Student: Which surface of the target does this binder cover? The target is an acetyltransferase from Acinetobacter, possibly just one domain of it, and the binder is a nanobody.

Target sequence: MAYFSLSFKEVTLNPEKVSRTLIRKLDGFSKHATTVKAFLIGQIGKNSLVADNPLCLQDILKEAYNAIAQAQALVGGRIVILECEDTPKLIELYERHGYKILEIAEESSLKTMYTSIIE

Starting nanobody: QVQLQESGGGLVQAGGSLRLSCAASGGTSSLNVMAWFRQAPGKAREFAAGITVIGGRTDYEDSVKGRFTISRDNAKNTMYLQMNSLKPEDTAVYYCAADGRIPISGGLGRLPYDYWGKGTQVTVSS

Backbone model:
Amino acid sequence: MAYFSLSFKEVTLNPEKVSRTLIRKLDGFSKHATTVKAFLIGQIGKNSLVADNPLCLQDILKEAYNAIAQAQALVGGRIVILECEDTPKLIELYERHGYKILEIAEESSLKTMYTSIIE
Amino acid sequence: QVQLQESGGGLVQAGGSLRLSCAASGGTSSLNVMAWFRQAPGKAREFAAGITVIGGRTDYEDSVKGRFTISRDNAKNTMYLQMNSLKPEDTAVYYCAADGRIPISGGLGRLPYDYWGKGTQVTVSS
Repeated sequence: MAYFSLSFKEVTLNPEKVSRTLIRKLDGFSKHATTVKAFLIGQIGKNSLVADNPLCLQDILKEAYNAIAQAQALVGGRIVILECEDTPKLIELYERHGYKILEIAEESSLKTMYTSIIE
Repeated sequence: QVQLQESGGGLVQAGGSLRLSCAASGGTSSLNVMAWFRQAPGKAREFAAGITVIGGRTDYEDSVKGRFTISRDNAKNTMYLQMNSLKPEDTAVYYCAADGRIPISGGLGRLPYDYWGKGTQVTVSS
């Protein structure tokens, strides 16, 4: 059984690896911002079915996006992030679902990946 | 680089049917929303129908509701527009549009789609 958590948090960007153009796009106001607010879909990496079954990811994302739609009406937000193990297979899986690597300041064994909400 | 290729346009008599296809290829990013727009001669391009990749949520312009059906085959990465009960006012160039960002809520017709096909002509004779 797959599950996830959802939170809305600030993420500190790595200014040496994230361009000012991308920062402006993620923040929406300032190209000098060092943090952005994002919806974090958590606990995806603890679902063994996602690693072995990409169709499970589609179900998780469908439910997560439904929840984010409700939360966005209340708190705003344009960025969705998740964390995955740094393996080519998983990174490629999330890339097929529109996610890209986001270089953050925090050192971690996990990769932070993001996508944005079109509006 | 994402490329969109439309097919299925042509000449049909009023009351007839056509099915348009849009095959998506290329690029490193996956698509999360696709749509059909149309442009009649001398008029602005307008939204006809859209569909989300995750969840399959659809949206239709009022003038085509009940006559047009949008669908997508995830395995083929191809979007379709089934057009029934065609009218001369449906005559237009039909464009496929797509974007890699998530269309969380709201209508699909006012989104700033990044990717566009070259269009396919649909002509409905009276």

Tutor: It covers the target's helix face from Gln58 to Gln72, a helix end and loop around His97, the strand residue Val80, and the stretch from Thr115 to Glu119, where a strand runs into the tail. Numbering is sequential along each chain, with no antibody scheme. All structures and outcomes here are computed, with each effect coming from a comparison of predicted interfaces rather than a measurement.

Student: The start is our working design. What does p.Gly100Gln do in the nanobody's CDR3?

Tutor: Gly100 only grazes the target's Thr115. The mutant scores far below the working design, and its placement on the target is uncertain. The loop may need glycine's small size or backbone freedom here.

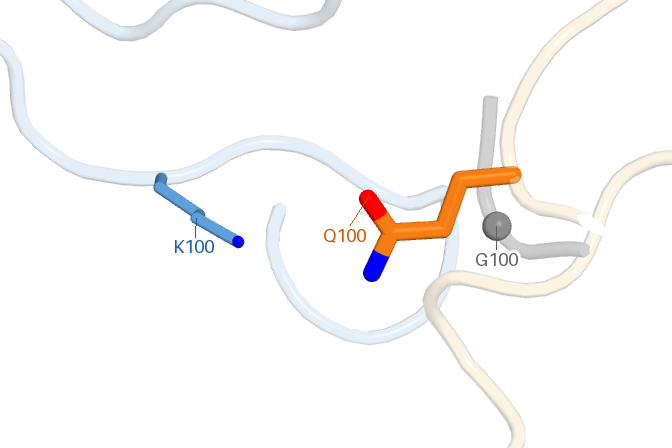
Close-up of p.Gly100Gln laid onto the earlier pose near target Lys100, with the old residue gray, the new one orange and target residues blue. Only one of the repeated predictions is pictured each time, with dashes for its possible hydrogen bonds; some don't hold up in repeat predictions, and the text doesn't count them.

Student: And p.Asp99Ser, next door?

Tutor: Asp99 rests against target Ile118. Serine is predicted to destabilize the complex greatly, leaving no reliable binding arrangement. Perhaps the carboxylate helps organize CDR3 in a way a short hydroxyl side chain cannot.

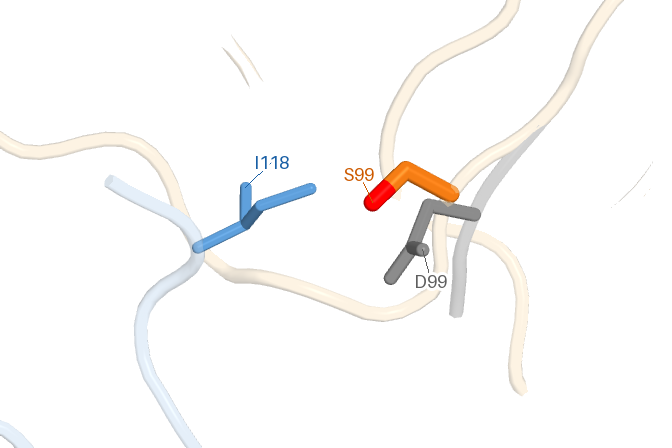
The p.Asp99Ser variant laid onto the earlier pose, beside target Ile118.

Student: What about p.Ile54Phe in CDR2?

Tutor: Ile54 lies against Gln58, Leu61, Lys62 and Tyr65 on the target's helix. The variant is a much poorer predicted binder, with no dependable pose. Both side chains are hydrophobic, so the ring's size or shape is the likely problem.

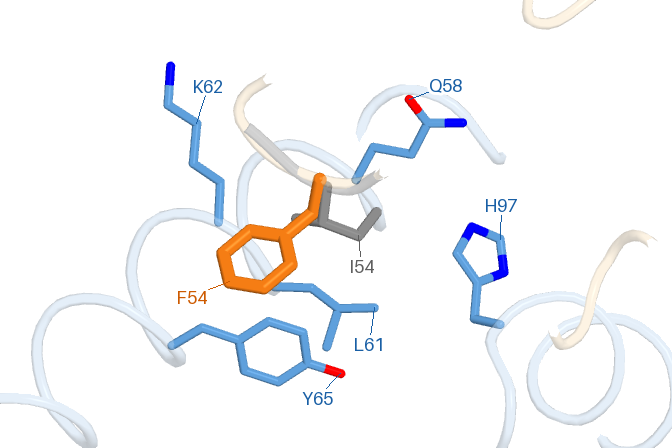
The p.Ile54Phe variant on the earlier pose, with target Gln58, Leu61, Lys62, Tyr65 and His97.

Student: How does p.Pro103Phe fare?

Tutor: Pro103, in CDR3, contacts target Ile118. This mutant is predicted to bind far worse, and its position is unresolved. Proline restricts the backbone, which may hold its neighbors in shape for the target.

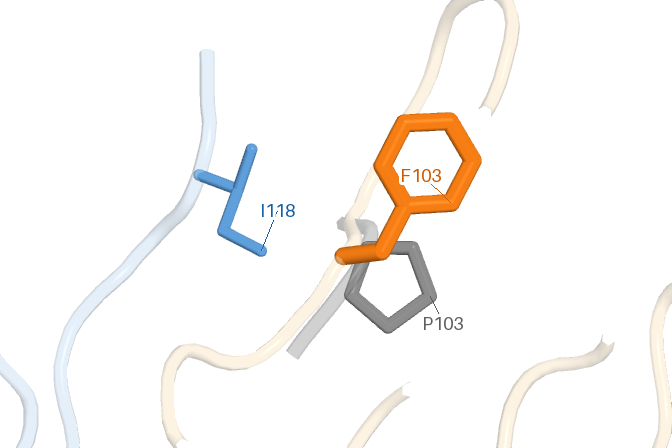
Close-up of p.Pro103Phe with target Ile118.

Student: What happens with p.Thr52Tyr?

Tutor: Thr52, in CDR2, has no consistent contact with the target. Tyrosine is predicted to be strongly deleterious, and no convincing complex emerges. Target contacts don't explain this, though a large ring could disturb the nanobody's own loops.

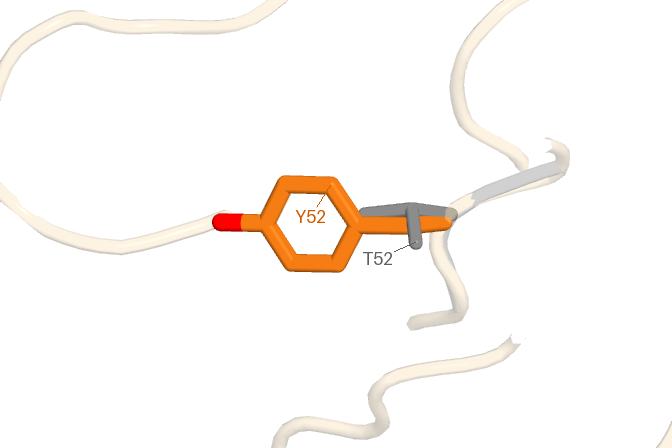
The p.Thr52Tyr variant on the earlier pose, with no target residue close enough to draw.

Student: And p.Arg101Ala, back in CDR3?

Tutor: Arg101 leans on target Ser116 and Ile118. The alanine version scores far below the working design and has no trustworthy placement. Arginine's long side chain probably supplies packing that a methyl group cannot replace.

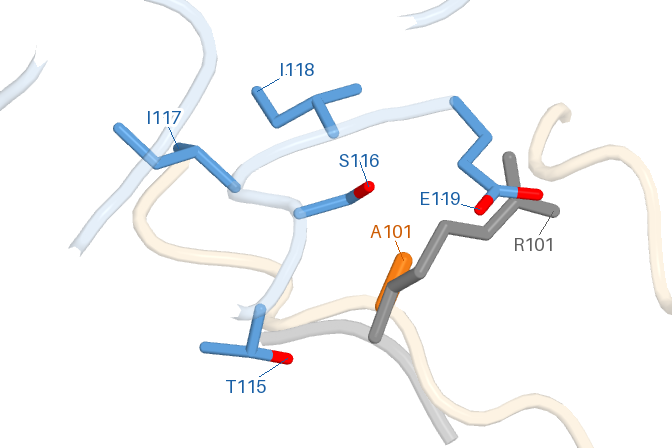
Close-up of p.Arg101Ala with the target stretch from Thr115 to Glu119.

Student: What does p.Asn32Leu do in CDR1?

Tutor: Asn32 hydrogen-bonds to the backbone of target His97. Leucine makes a far poorer predicted binder, whose pose stays in doubt. It is similar in size, but its side chain cannot form that bond, which likely matters.

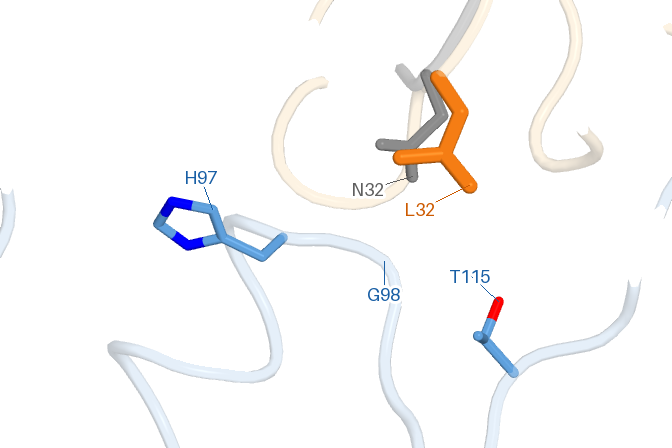
The p.Asn32Leu variant on the earlier pose, with target His97, Gly98 and Thr115.

Student: How about p.Ile104Pro?

Tutor: Ile104, in CDR3, nestles among target Tyr65, Ile68, Ala69 and Ile117. Proline is predicted to bind worse. It touches only target Ile118, while the nanobody's Ile102 picks up target Ile117. The compact ring seemingly cannot reach the hydrophobic patch on the helix.

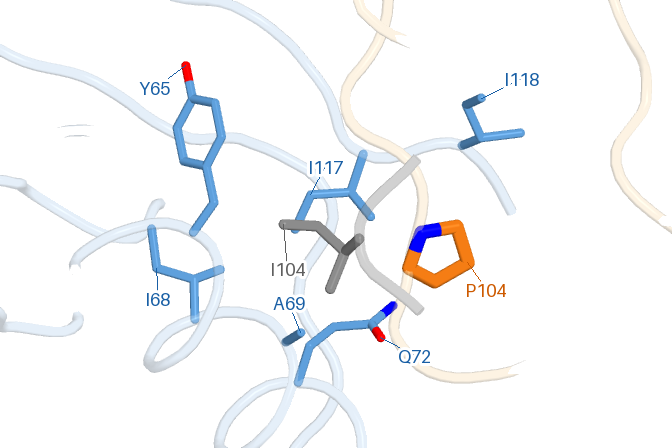
Close-up of p.Ile104Pro with target Tyr65, Ile68, Ala69, Gln72, Ile117 and Ile118.

Student: And p.Ile104Met at the same position?

Tutor: This again replaces the isoleucine that meets target Tyr65, Ile68, Ala69 and Ile117. Methionine is predicted to stabilize the complex, so this becomes the working design. Met104 contacts Ile68, Ala69 and Ile117, though not Tyr65 in this prediction. It gains no new partner, so the advantage may lie in how its flexible, unbranched chain fits the patch.

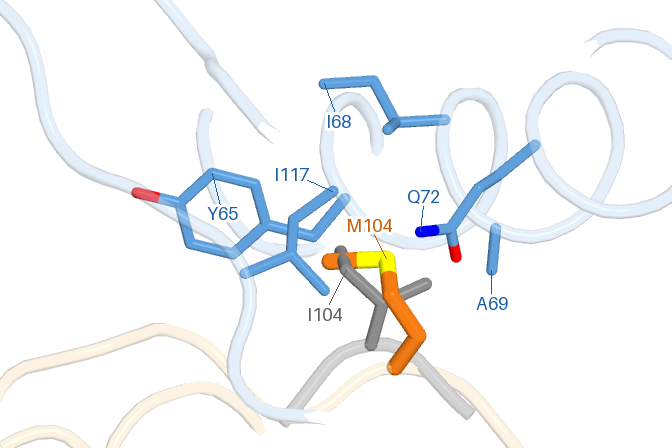
Close-up of p.Ile104Met with target Tyr65, Ile68, Ala69, Gln72 and Ile117.

Student: With Met104 in place, what does p.Ile54Gly do?

Tutor: It removes the side chain lying on target Gln58, Leu61, Lys62 and Tyr65. The result scores far below the working design, with no reliable pose. Taken with phenylalanine, this suggests the site needs filling by a hydrophobic group of moderate size.

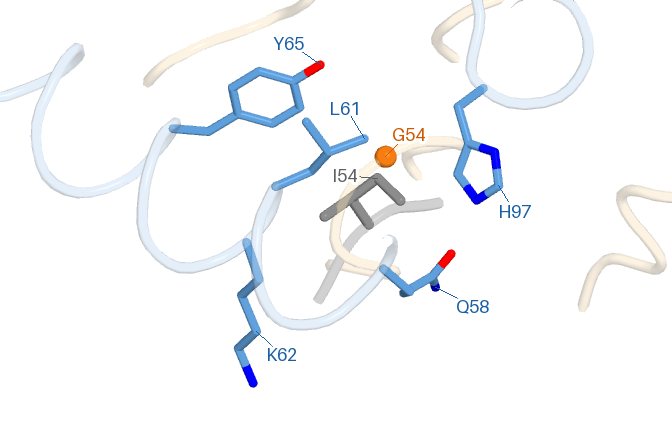
Close-up of p.Ile54Gly with target Gln58, Leu61, Lys62, Tyr65 and His97.

Student: What about p.Ser30Gly in CDR1?

Tutor: Ser30 brushes target Glu95, Arg96 and Gly98. The glycine variant is a better predicted binder and becomes the working design, keeping Met104. Gly30 brushes the same residues, and the nanobody's Pro103 loosens its contact with target Ile118. The contacts don't account for the gain, but glycine may let CDR1 settle more easily.

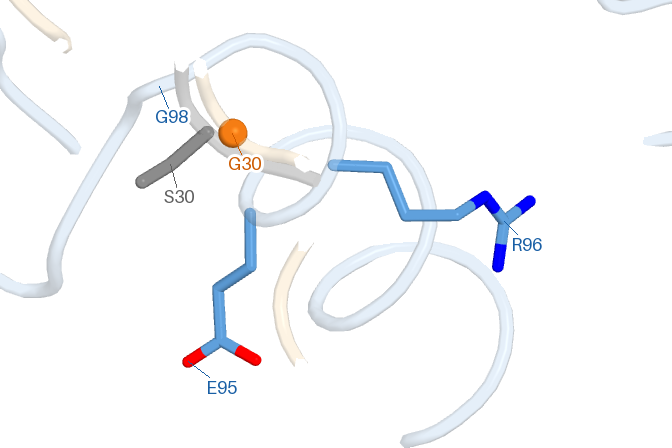
Close-up of p.Ser30Gly with target Glu95, Arg96 and Gly98.

Student: How does p.Ile54Gly fare now that Gly30 is present?

Tutor: Ile54 still sits against target Gln58, Leu61, Lys62 and Tyr65. Its removal is again predicted to be strongly deleterious, and the placement is uncertain. The CDR1 change apparently cannot make up for the lost packing.

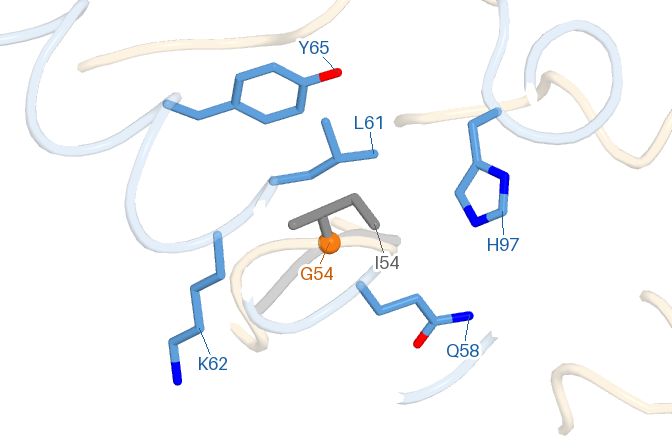
The p.Ile54Gly variant on the earlier pose, with target Gln58, Leu61, Lys62, Tyr65 and His97.

Student: And its neighbor, with p.Gly55Thr?

Tutor: Gly55 makes only glancing contact with target Lys62. Threonine is predicted to destabilize the complex severely, and no clear pose results. A branched side chain may crowd the CDR2 turn or disfavor its backbone shape.

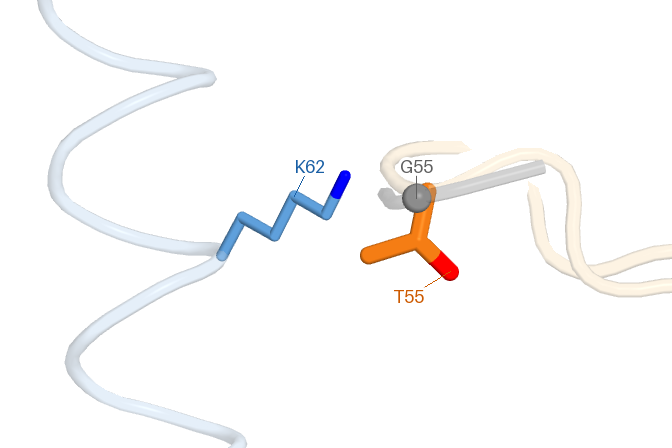
The p.Gly55Thr variant on the earlier pose, beside target Lys62.

Student: What happens with p.Pro103Glu?

Tutor: Pro103 now just skims target Ile118. Glutamate is predicted to bind far worse, without a dependable arrangement. Charge could contribute, but uncharged phenylalanine also scores far below proline, so losing the backbone constraint is the simpler inference.

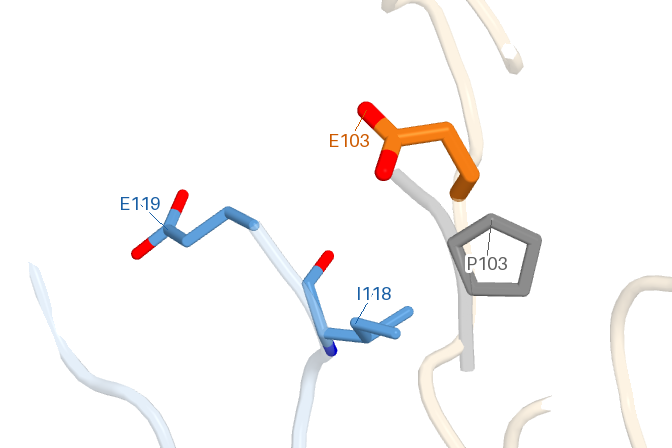
The p.Pro103Glu variant on the earlier pose, with target Ile118 and Glu119.

Student: What does p.Gly30Gln do?

Tutor: Gly30 lightly touches target Glu95, Arg96 and Gly98. The mutant scores far below the working design. Gln30 has the same faint contacts, so they offer no explanation. Since glycine also scores above serine, this position may favor minimal bulk or a flexible backbone.

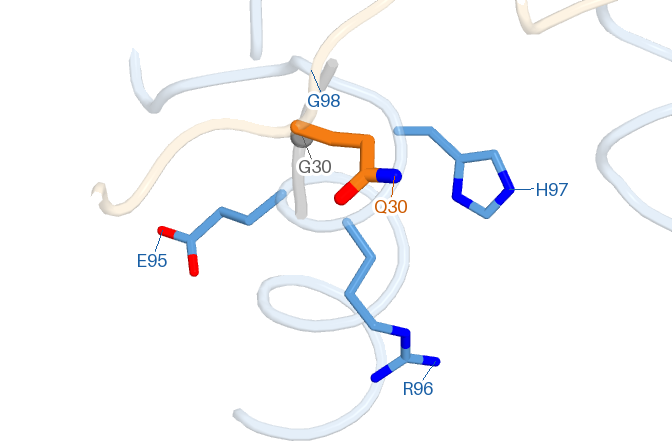
Close-up of p.Gly30Gln with target Glu95, Arg96, His97 and Gly98.

Student: And p.Ile102Phe in CDR3?

Tutor: Ile102 fits against target Tyr65, Val80 and Thr115, while its backbone hydrogen-bonds to the backbones of Ser116 and Ile118. Phenylalanine gives a much poorer predicted binder. It keeps the backbone bonds and Tyr65, but loses Val80 and Thr115.

Elsewhere, the nanobody's Asn32 trades its bond to target His97 for one to Thr115, Ile54 leaves target Gln58, and Asp99 leaves target Ile118. The nanobody's Ser29 gains contact with target Glu95, and Val53 forms a backbone hydrogen bond to target Gln58. The ring is probably too bulky for the site and shifts the surrounding interface.

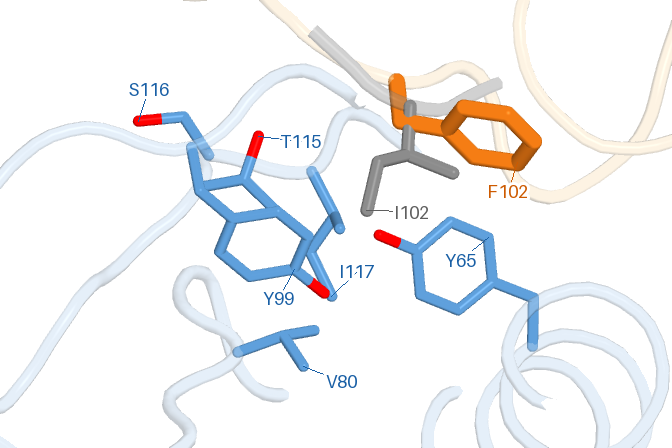
Close-up of p.Ile102Phe with target Tyr65, Val80, Tyr99, Thr115, Ser116 and Ile117.

Student: Which design comes out best overall?

Tutor: The one carrying p.Ser30Gly/p.Ile104Met. It scores far above the start, and its interface is predicted with confidence. In this final model, Met104 reaches target Tyr65 as well as Ile68, Ala69 and Ile117, and Arg101 also contacts target Ile117.

Final nanobody: QVQLQESGGGLVQAGGSLRLSCAASGGTSGLNVMAWFRQAPGKAREFAAGITVIGGRTDYEDSVKGRFTISRDNAKNTMYLQMNSLKPEDTAVYYCAADGRIPMSGGLGRLPYDYWGKGTQVTVSS

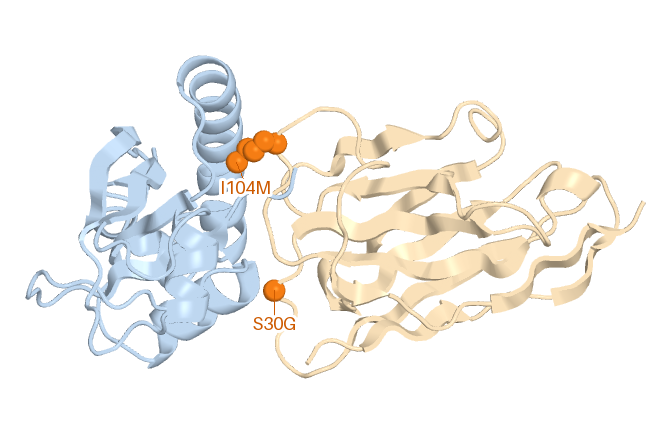
The whole final complex, with the target pale blue, the nanobody pale orange and the changed positions from p.Ser30Gly/p.Ile104Met as orange spheres.

Student: So what does this target want from a binder?

Tutor: The predictions favor aliphatic side chains along its helix and the neighboring strand. That means the nanobody's Ile54 against target Leu61 and Tyr65, Ile102 against Tyr65 and Val80, and a flexible Met104 over Ile68, Ala69 and Ile117. They also favor hydrogen bonds to the target's backbone, from Asn32 to His97 and from the main chain of Ile102 to Ser116 and Ile118.

Target Ile118 is covered by the nanobody's Asp99, Arg101, Leu111 and Pro112, although the last two are untested. Positions with little contact matter too, as the models prefer glycine at 30, 55 and 100, threonine at 52 and proline at 103 over the alternatives tried.

The changes to avoid, by these predictions, are aromatic rings at nanobody positions 52, 54, 102 and 103, shortened side chains at 54, 99 and 101, proline at 104, added bulk at those glycines, and loss of the hydrogen-bonding side chain at 32.